The target is a polyketide cyclase from Desulfosarcina, possibly one domain of it: MTPFKAERVVRTYTMTVCAPPADVFPLLCPVREYEWIEPWSCDMIFSAGGMAENNAVFKTHFPAQGGQETWIVCRYEKDRAIEFIRLVPDLKVNRLDLSLTAQGGGTVLTWTHTYTGLSEPGNQWIRALTDEAFRSEKAALERMLDHYLKTGTMLKMADLDLETDPYAR

The starting binder is a nanobody: QVQLQESGGGLVQAGGSLRLSCAASGYPVQDAINGWYRQAPGKEREFVAAILPFLFTFYADSVKGRFTISRDNAKNTVYLQMNSLKPEDTAVYYCAAIKLADDRKGYWGQGTQVTVSS

Computed backbone of the complex, before any changes:
Amino acid sequence: MTPFKAERVVRTYTMTVCAPPADVFPLLCPVREYEWIEPWSCDMIFSAGGMAENNAVFKTHFPAQGGQETWIVCRYEKDRAIEFIRLVPDLKVNRLDLSLTAQGGGTVLTWTHTYTGLSEPGNQWIRALTDEAFRSEKAALERMLDHYLKTGTMLKMADLDLETDPYAR
Amino acid sequence: QVQLQESGGGLVQAGGSLRLSCAASGYPVQDAINGWYRQAPGKEREFVAAILPFLFTFYADSVKGRFTISRDNAKNTVYLQMNSLKPEDTAVYYCAAIKLADDRKGYWGQGTQVTVSS
């Protein structure tokens, strides 16, 4: 029998938004993501302050992730960085590192995901996560965040205006 | 070379169900945002549902709880399951693909008619 060998993939996405880190960082929170990520839902398990904080624990259930995820905030540096461990038992670990750097009155926000398979199905999930798929999903998040920072309102998918539609010639 | 072909439209009585299919070619459906839009006569096109590669599905408020978007990566096909149909759901339904990482270029199918009778 071949011993299990975990696979690992690192994916990184960098966005630039027109607001300083003090305005961006609070939105990187499971309670605040209800304000700018339309389908967001979570179950807060523990947070002394009721929001993101070091050692906060919450759960999400997004079927495309392969199961329920437990999130642990493992690094919290106000306005500079927040890091989560996201676990789906017996499937995969996703270490999510969000770092913020001030730039010209705005923020450079970098999302780094380190995915590690915990089983052969987890390795298969990781192989299916192509760079194109990853970048497509992060580009949607960038648009949602930038819209919220500019308008104070959620970008709903219904409001997306596409350049190419069936009426264009 | 991206092509999207819808099927599964038709006439159905109110309260009924239909499943729309969108067969995609020229890209893997799991690599893009795939969605459904609709246009009723005399109205602007409106968003119905979208599925992102790995995390989120989105629905218009008017269809939440009744419609479900899904994807079969092996068949490179996106689906829209429509339950509890109402006459207001009558429209041409368009499949769309959005590659936001590639300057938000959108691709559209030709549409399939859904007609819901009272």

The site combines a helical stretch around target Glu137 with nearby residues including Pro39, Phe62, Met157 and Leu162. The nanobody meets it mainly through CDR2, helped by CDR1, CDR3 and the framework. Numbering runs sequentially along each chain, not by an antibody scheme.

All structures and outcomes here are computational predictions, not laboratory measurements. Each mutant carries substitutions in the binder and is compared with the baseline, the best design so far.

What does p.Leu52Arg do in CDR2? It is predicted to impair binding. Leucine rests against target Glu137, while arginine forms a salt bridge with it and a hydrogen bond to the target's Glu38 backbone. However, binder residues 54 and 55 lose contacts with target Gln65 and Phe62, which may outweigh those gains.

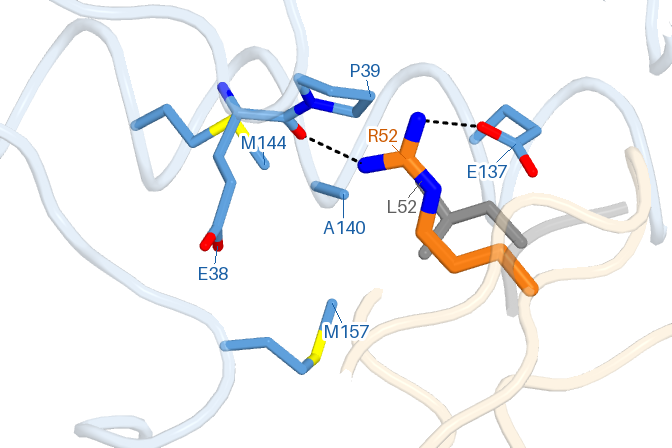
The p.Leu52Arg substitution near target Glu38, Glu137 and Met157, with the old side chain gray, the new one orange and target residues blue. Here and below, any dashes link polar atoms that lie close in one sampled model; the text follows the consensus of the predictions, so the two can differ.

How does p.Phe54Tyr + p.Leu55Gly fare? Predicted binding is severely impaired. Glycine gives up leucine's contacts with target Phe62 and Gln65, and binder residues 54 to 56 all lose their backbone hydrogen bonds to target Glu137. A more flexible loop could be responsible, though neither substitution is tested alone.

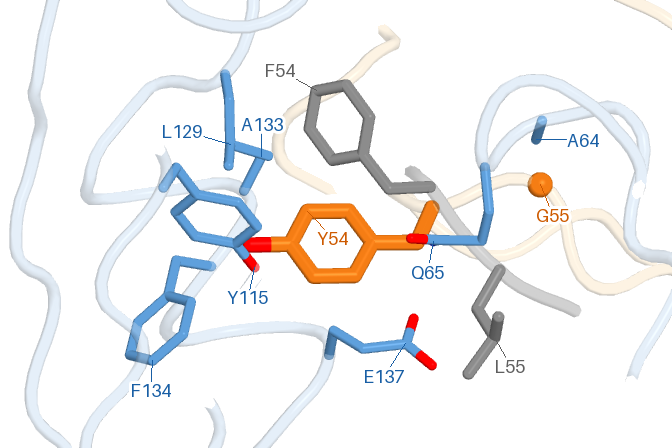
The p.Phe54Tyr + p.Leu55Gly pair with target Gln65, Leu129 and Glu137.

Does p.Leu100Lys matter in CDR3? Modelled binding is essentially unchanged, and the baseline stays. Leucine lies against target Ala139 and Ala140, whereas lysine only grazes Ser136, suggesting that this small hydrophobic contact contributes little.

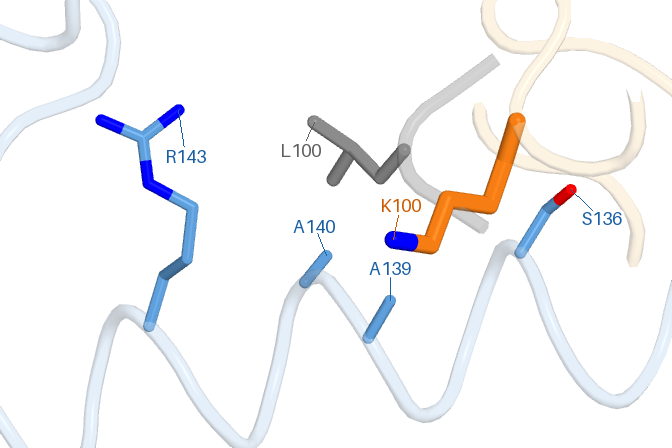
The p.Leu100Lys substitution beside target Ser136, Ala139 and Ala140.

What about p.Phe56Tyr + p.Phe58Leu + p.Leu100Lys? This mutant is predicted to impair binding greatly. Binder residue 56 loses target Ile37, Leu141 and its backbone bond to Glu137, while the smaller residue 58 no longer reaches target Met144. Since the lysine is neutral alone, the two phenylalanine substitutions are the likely cause.

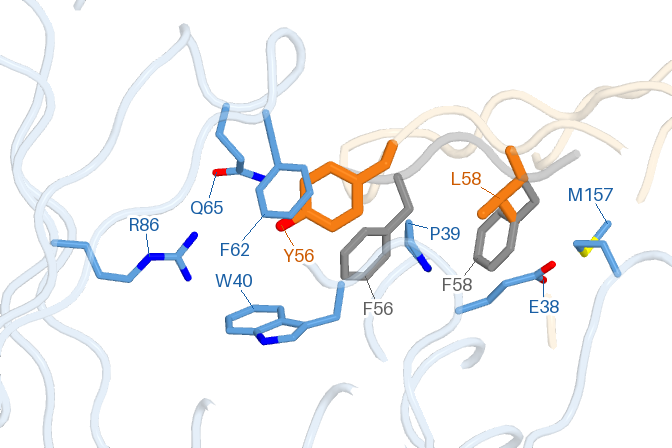
The p.Phe56Tyr + p.Phe58Leu pair near target Pro39, Phe62 and Met157.

What follows from p.Pro53Ile + p.Tyr59Phe + p.Ile98Leu? Computed binding is again heavily impaired. Binder Ile53 adds a contact with target Ser136, Phe59 loses a marginal one, and Leu98 still meets target Leu162. Nearby, binder Leu52, Leu55 and Phe56 each lose an interaction, so proline may help hold CDR2 in shape.

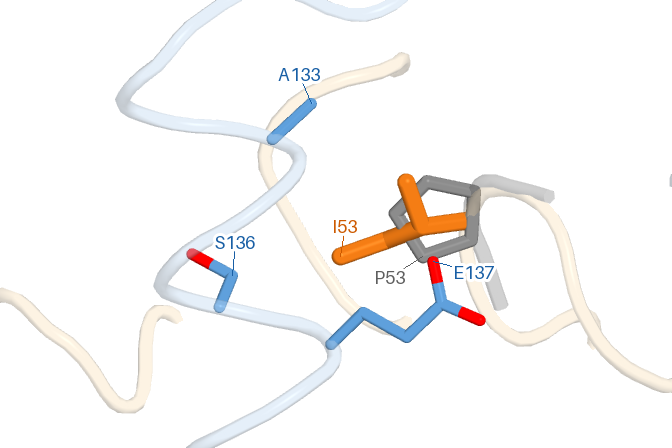
The p.Pro53Ile substitution with target Ala133, Ser136 and Glu137.

How does the interface respond to p.Phe56Leu + p.Leu100Phe? The pair is expected to impair binding. Binder Phe100 retains target Ala140. Binder Leu56 keeps target Pro39 and Phe62 but loses Ile37, Leu141 and the bond to Glu137, suggesting that hydrophobicity without phenylalanine's shape is insufficient.

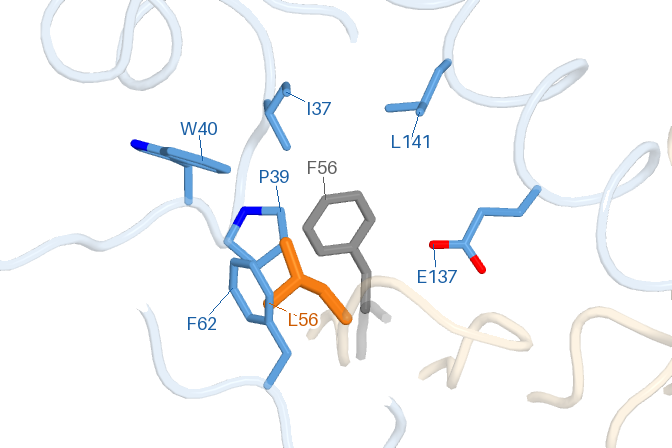
The p.Phe56Leu substitution among target Ile37, Pro39, Phe62 and Leu141.

And p.Asp31Asn + p.Phe56Ile + p.Tyr59Phe? These are predicted to impair binding sharply. In CDR1, residue 31 switches its hydrogen bond from target Thr130 to Glu132. Binder Ile56 touches only target Glu137, abandoning the hydrophobic patch, which plausibly matters more than the faint contact lost at binder position 59.

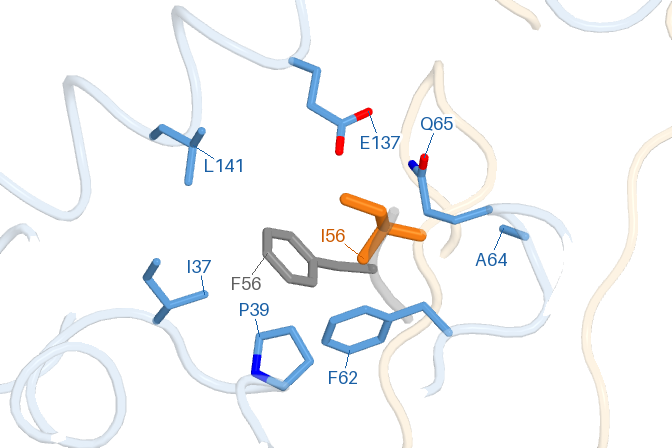
The p.Phe56Ile substitution with target Pro39, Phe62 and Glu137.

Where does p.Phe54Leu + p.Ala101Asp lead? It is predicted to improve binding and becomes the baseline. Binder Leu54 preserves the backbone bonds while exchanging side-chain contacts with target Trp125 and Ala133 for Phe134 and Glu137. Binder Asp101 sits near the similarly negative target Glu132, so leucine's fit seems the likelier benefit, although the pair leaves that unresolved.

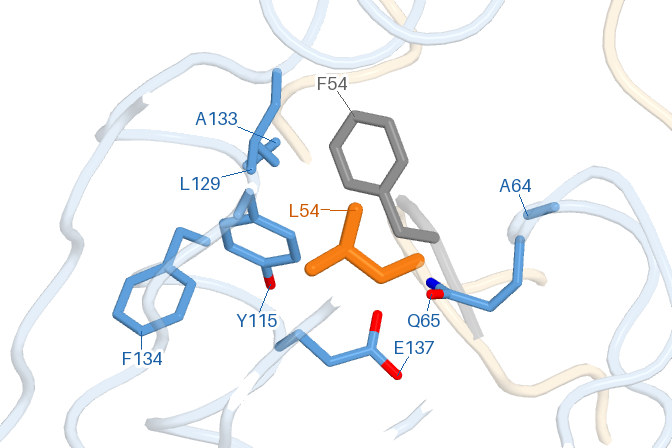
The p.Phe54Leu substitution near target Leu129, Phe134 and Glu137.

What happens with p.Leu52Trp + p.Asp101Lys + p.Arg104Gly? Predicted binding improves, and all three carry forward. Tryptophan reaches beyond target Glu137 to Ala140, Leu141 and Met144, a nonpolar surface suited to its broad ring. The CDR3 substitutions remove like-charge pairings with target Glu132 and Arg143. Better burial and reduced repulsion could both contribute.

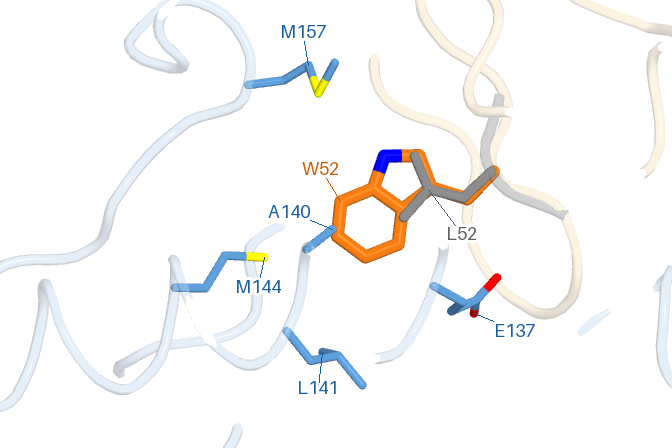
The p.Leu52Trp substitution beside target Ala140, Leu141 and Met144.

What does p.Leu100Phe do on its own? It leaves expected binding about level and is not kept. The ring extends from target Ala140 to Ala139 and Arg143, but extra contact here appears to buy little.

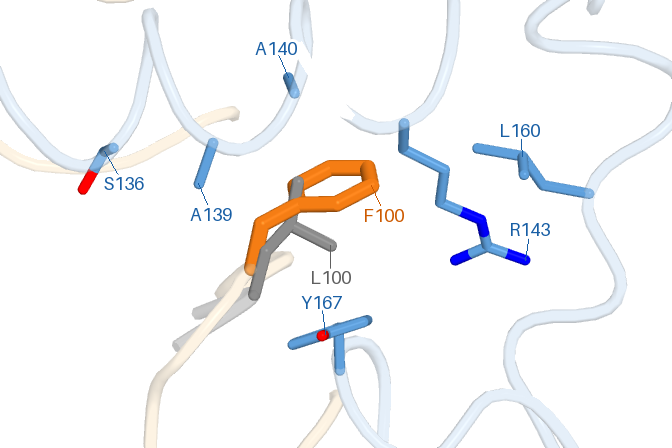
The p.Leu100Phe substitution with target Ala139, Ala140 and Arg143.

How about p.Pro53Val + p.Thr57Phe + p.Tyr107Leu? The prediction is strongly impaired binding. Valine keeps target Ala133, phenylalanine finds target Pro63, and binder position 107 still has no stable contact. These contacts do not explain the drop, though losing proline's rigidity might.

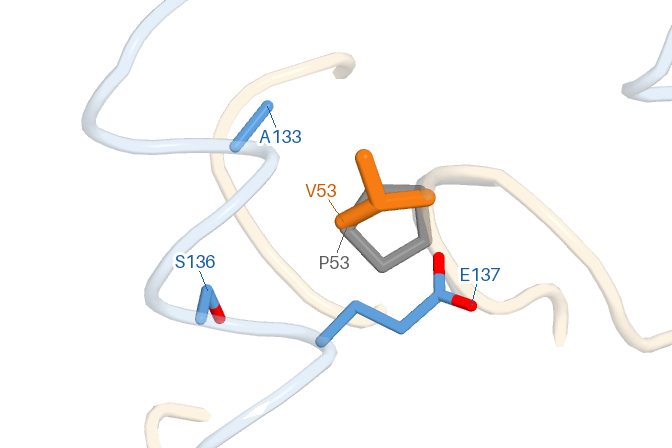
The p.Pro53Val substitution near target Ala133, Ser136 and Glu137.

What is the effect of p.Leu55Glu? It improves modelled binding and joins the baseline. Glutamate preserves leucine's contacts with target Phe62, Gln65 and Glu137 and adds a salt bridge to Arg86. That attraction apparently outweighs the nearby negative charges of target Glu69 and Glu137.

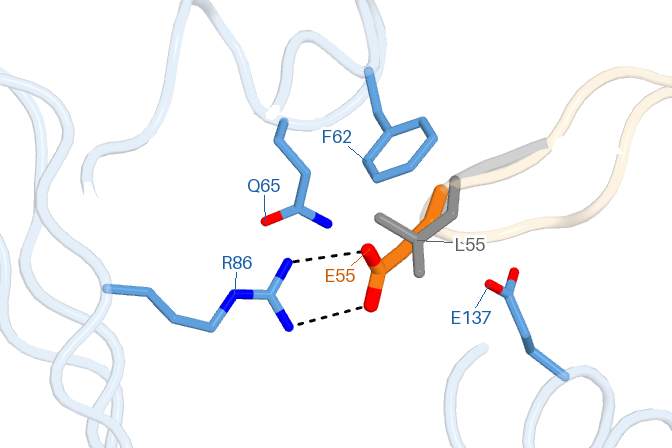
The p.Leu55Glu substitution among target Phe62, Gln65, Arg86 and Glu137.

How does p.Phe56Met + p.Phe58Ser + p.Gly106Tyr compare? It is predicted to impair binding substantially. Methionine retains part of the hydrophobic patch, but serine loses target Pro39, Met144 and Met157, and binder Glu55 loses its backbone bond to target Glu137. Tyrosine's new contacts along target residues 160 to 162 evidently cannot compensate.

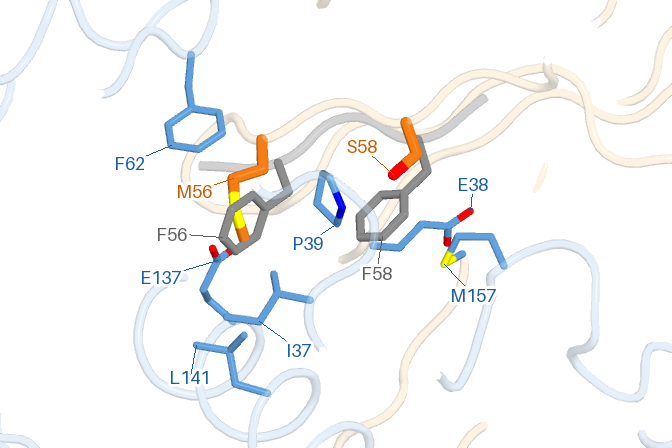
The p.Phe56Met + p.Phe58Ser pair with target Pro39, Phe62 and Met157.

What comes of p.Glu55Thr + p.Ile98Tyr + p.Gly106Pro? Computed binding improves, making this mutant the baseline. Threonine gives up the salt bridge but removes the charge repulsion and hydrogen-bonds to target Gln65 and Glu137. Tyrosine adds target Met157, proline meets target Leu162, and binder Lys99 gains a salt bridge to target Glu132. The credit cannot be assigned to one substitution.

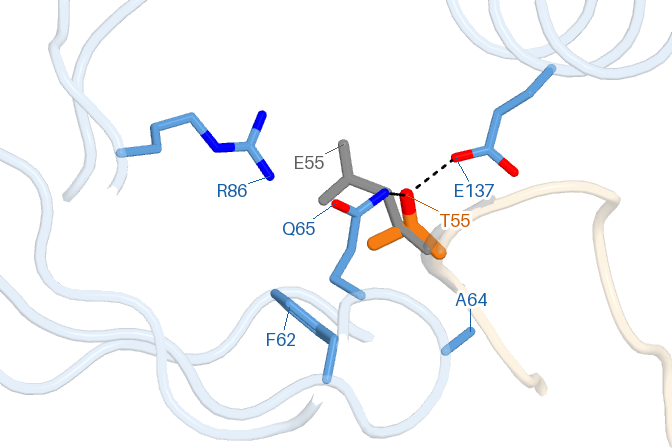
The p.Glu55Thr substitution near target Gln65, Arg86 and Glu137.

Does p.Leu54Ile make a difference? Predicted binding holds roughly steady, so leucine stays. Isoleucine keeps the same partners and adds target Trp125, while binder Lys101 pairs with target Glu132, without evident benefit.

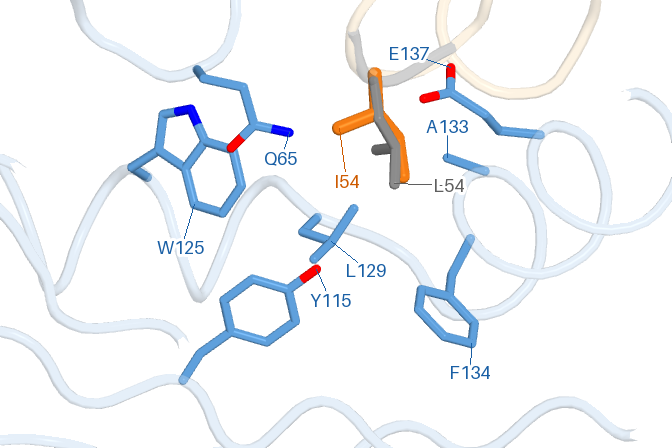
The p.Leu54Ile substitution with target Trp125, Leu129 and Phe134.

The best design overall has a confidently modelled interface and is predicted to bind far better than the start. It carries p.Leu52Trp + p.Phe54Leu + p.Leu55Thr + p.Ile98Tyr + p.Ala101Lys + p.Arg104Gly + p.Gly106Pro, giving this sequence: QVQLQESGGGLVQAGGSLRLSCAASGYPVQDAINGWYRQAPGKEREFVAAIWPLTFTFYADSVKGRFTISRDNAKNTVYLQMNSLKPEDTAVYYCAAYKLKDDGKPYWGQGTQVTVSS

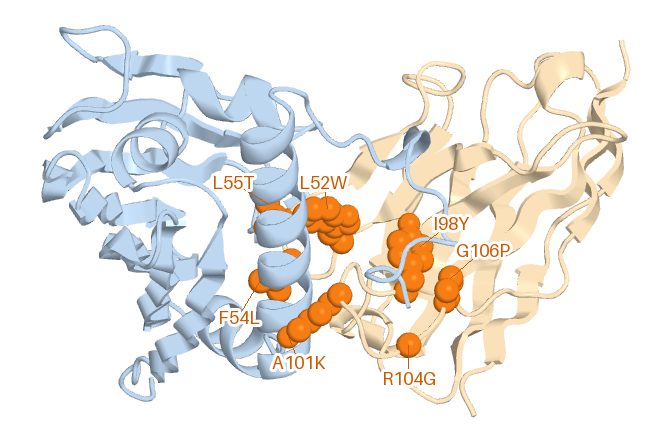
The final complex, with the target pale blue, the binder pale orange and side chains that differ from the start as orange spheres.

The predictions favor a binder whose CDR2 holds target Glu137 through backbone hydrogen bonds and covers the nonpolar surface around it. On the binder, that means a broad tryptophan at 52, proline at 53, leucine or isoleucine at 54, and phenylalanines at 56 and 58. Position 55 suits a side chain that touches target Phe62 while making polar bonds, as threonine and glutamate do.

In CDR3, the favored combinations place Tyr98 and Pro106 against target Leu162 and avoid like charges beside target Glu132 and Arg143, while binder position 100 is tolerant. Avoid arginine at binder position 52, and be wary of glycine at 55 or of replacing Pro53, Phe56 or Phe58. Those latter changes appear only alongside others, but every mutant containing one is predicted to impair binding.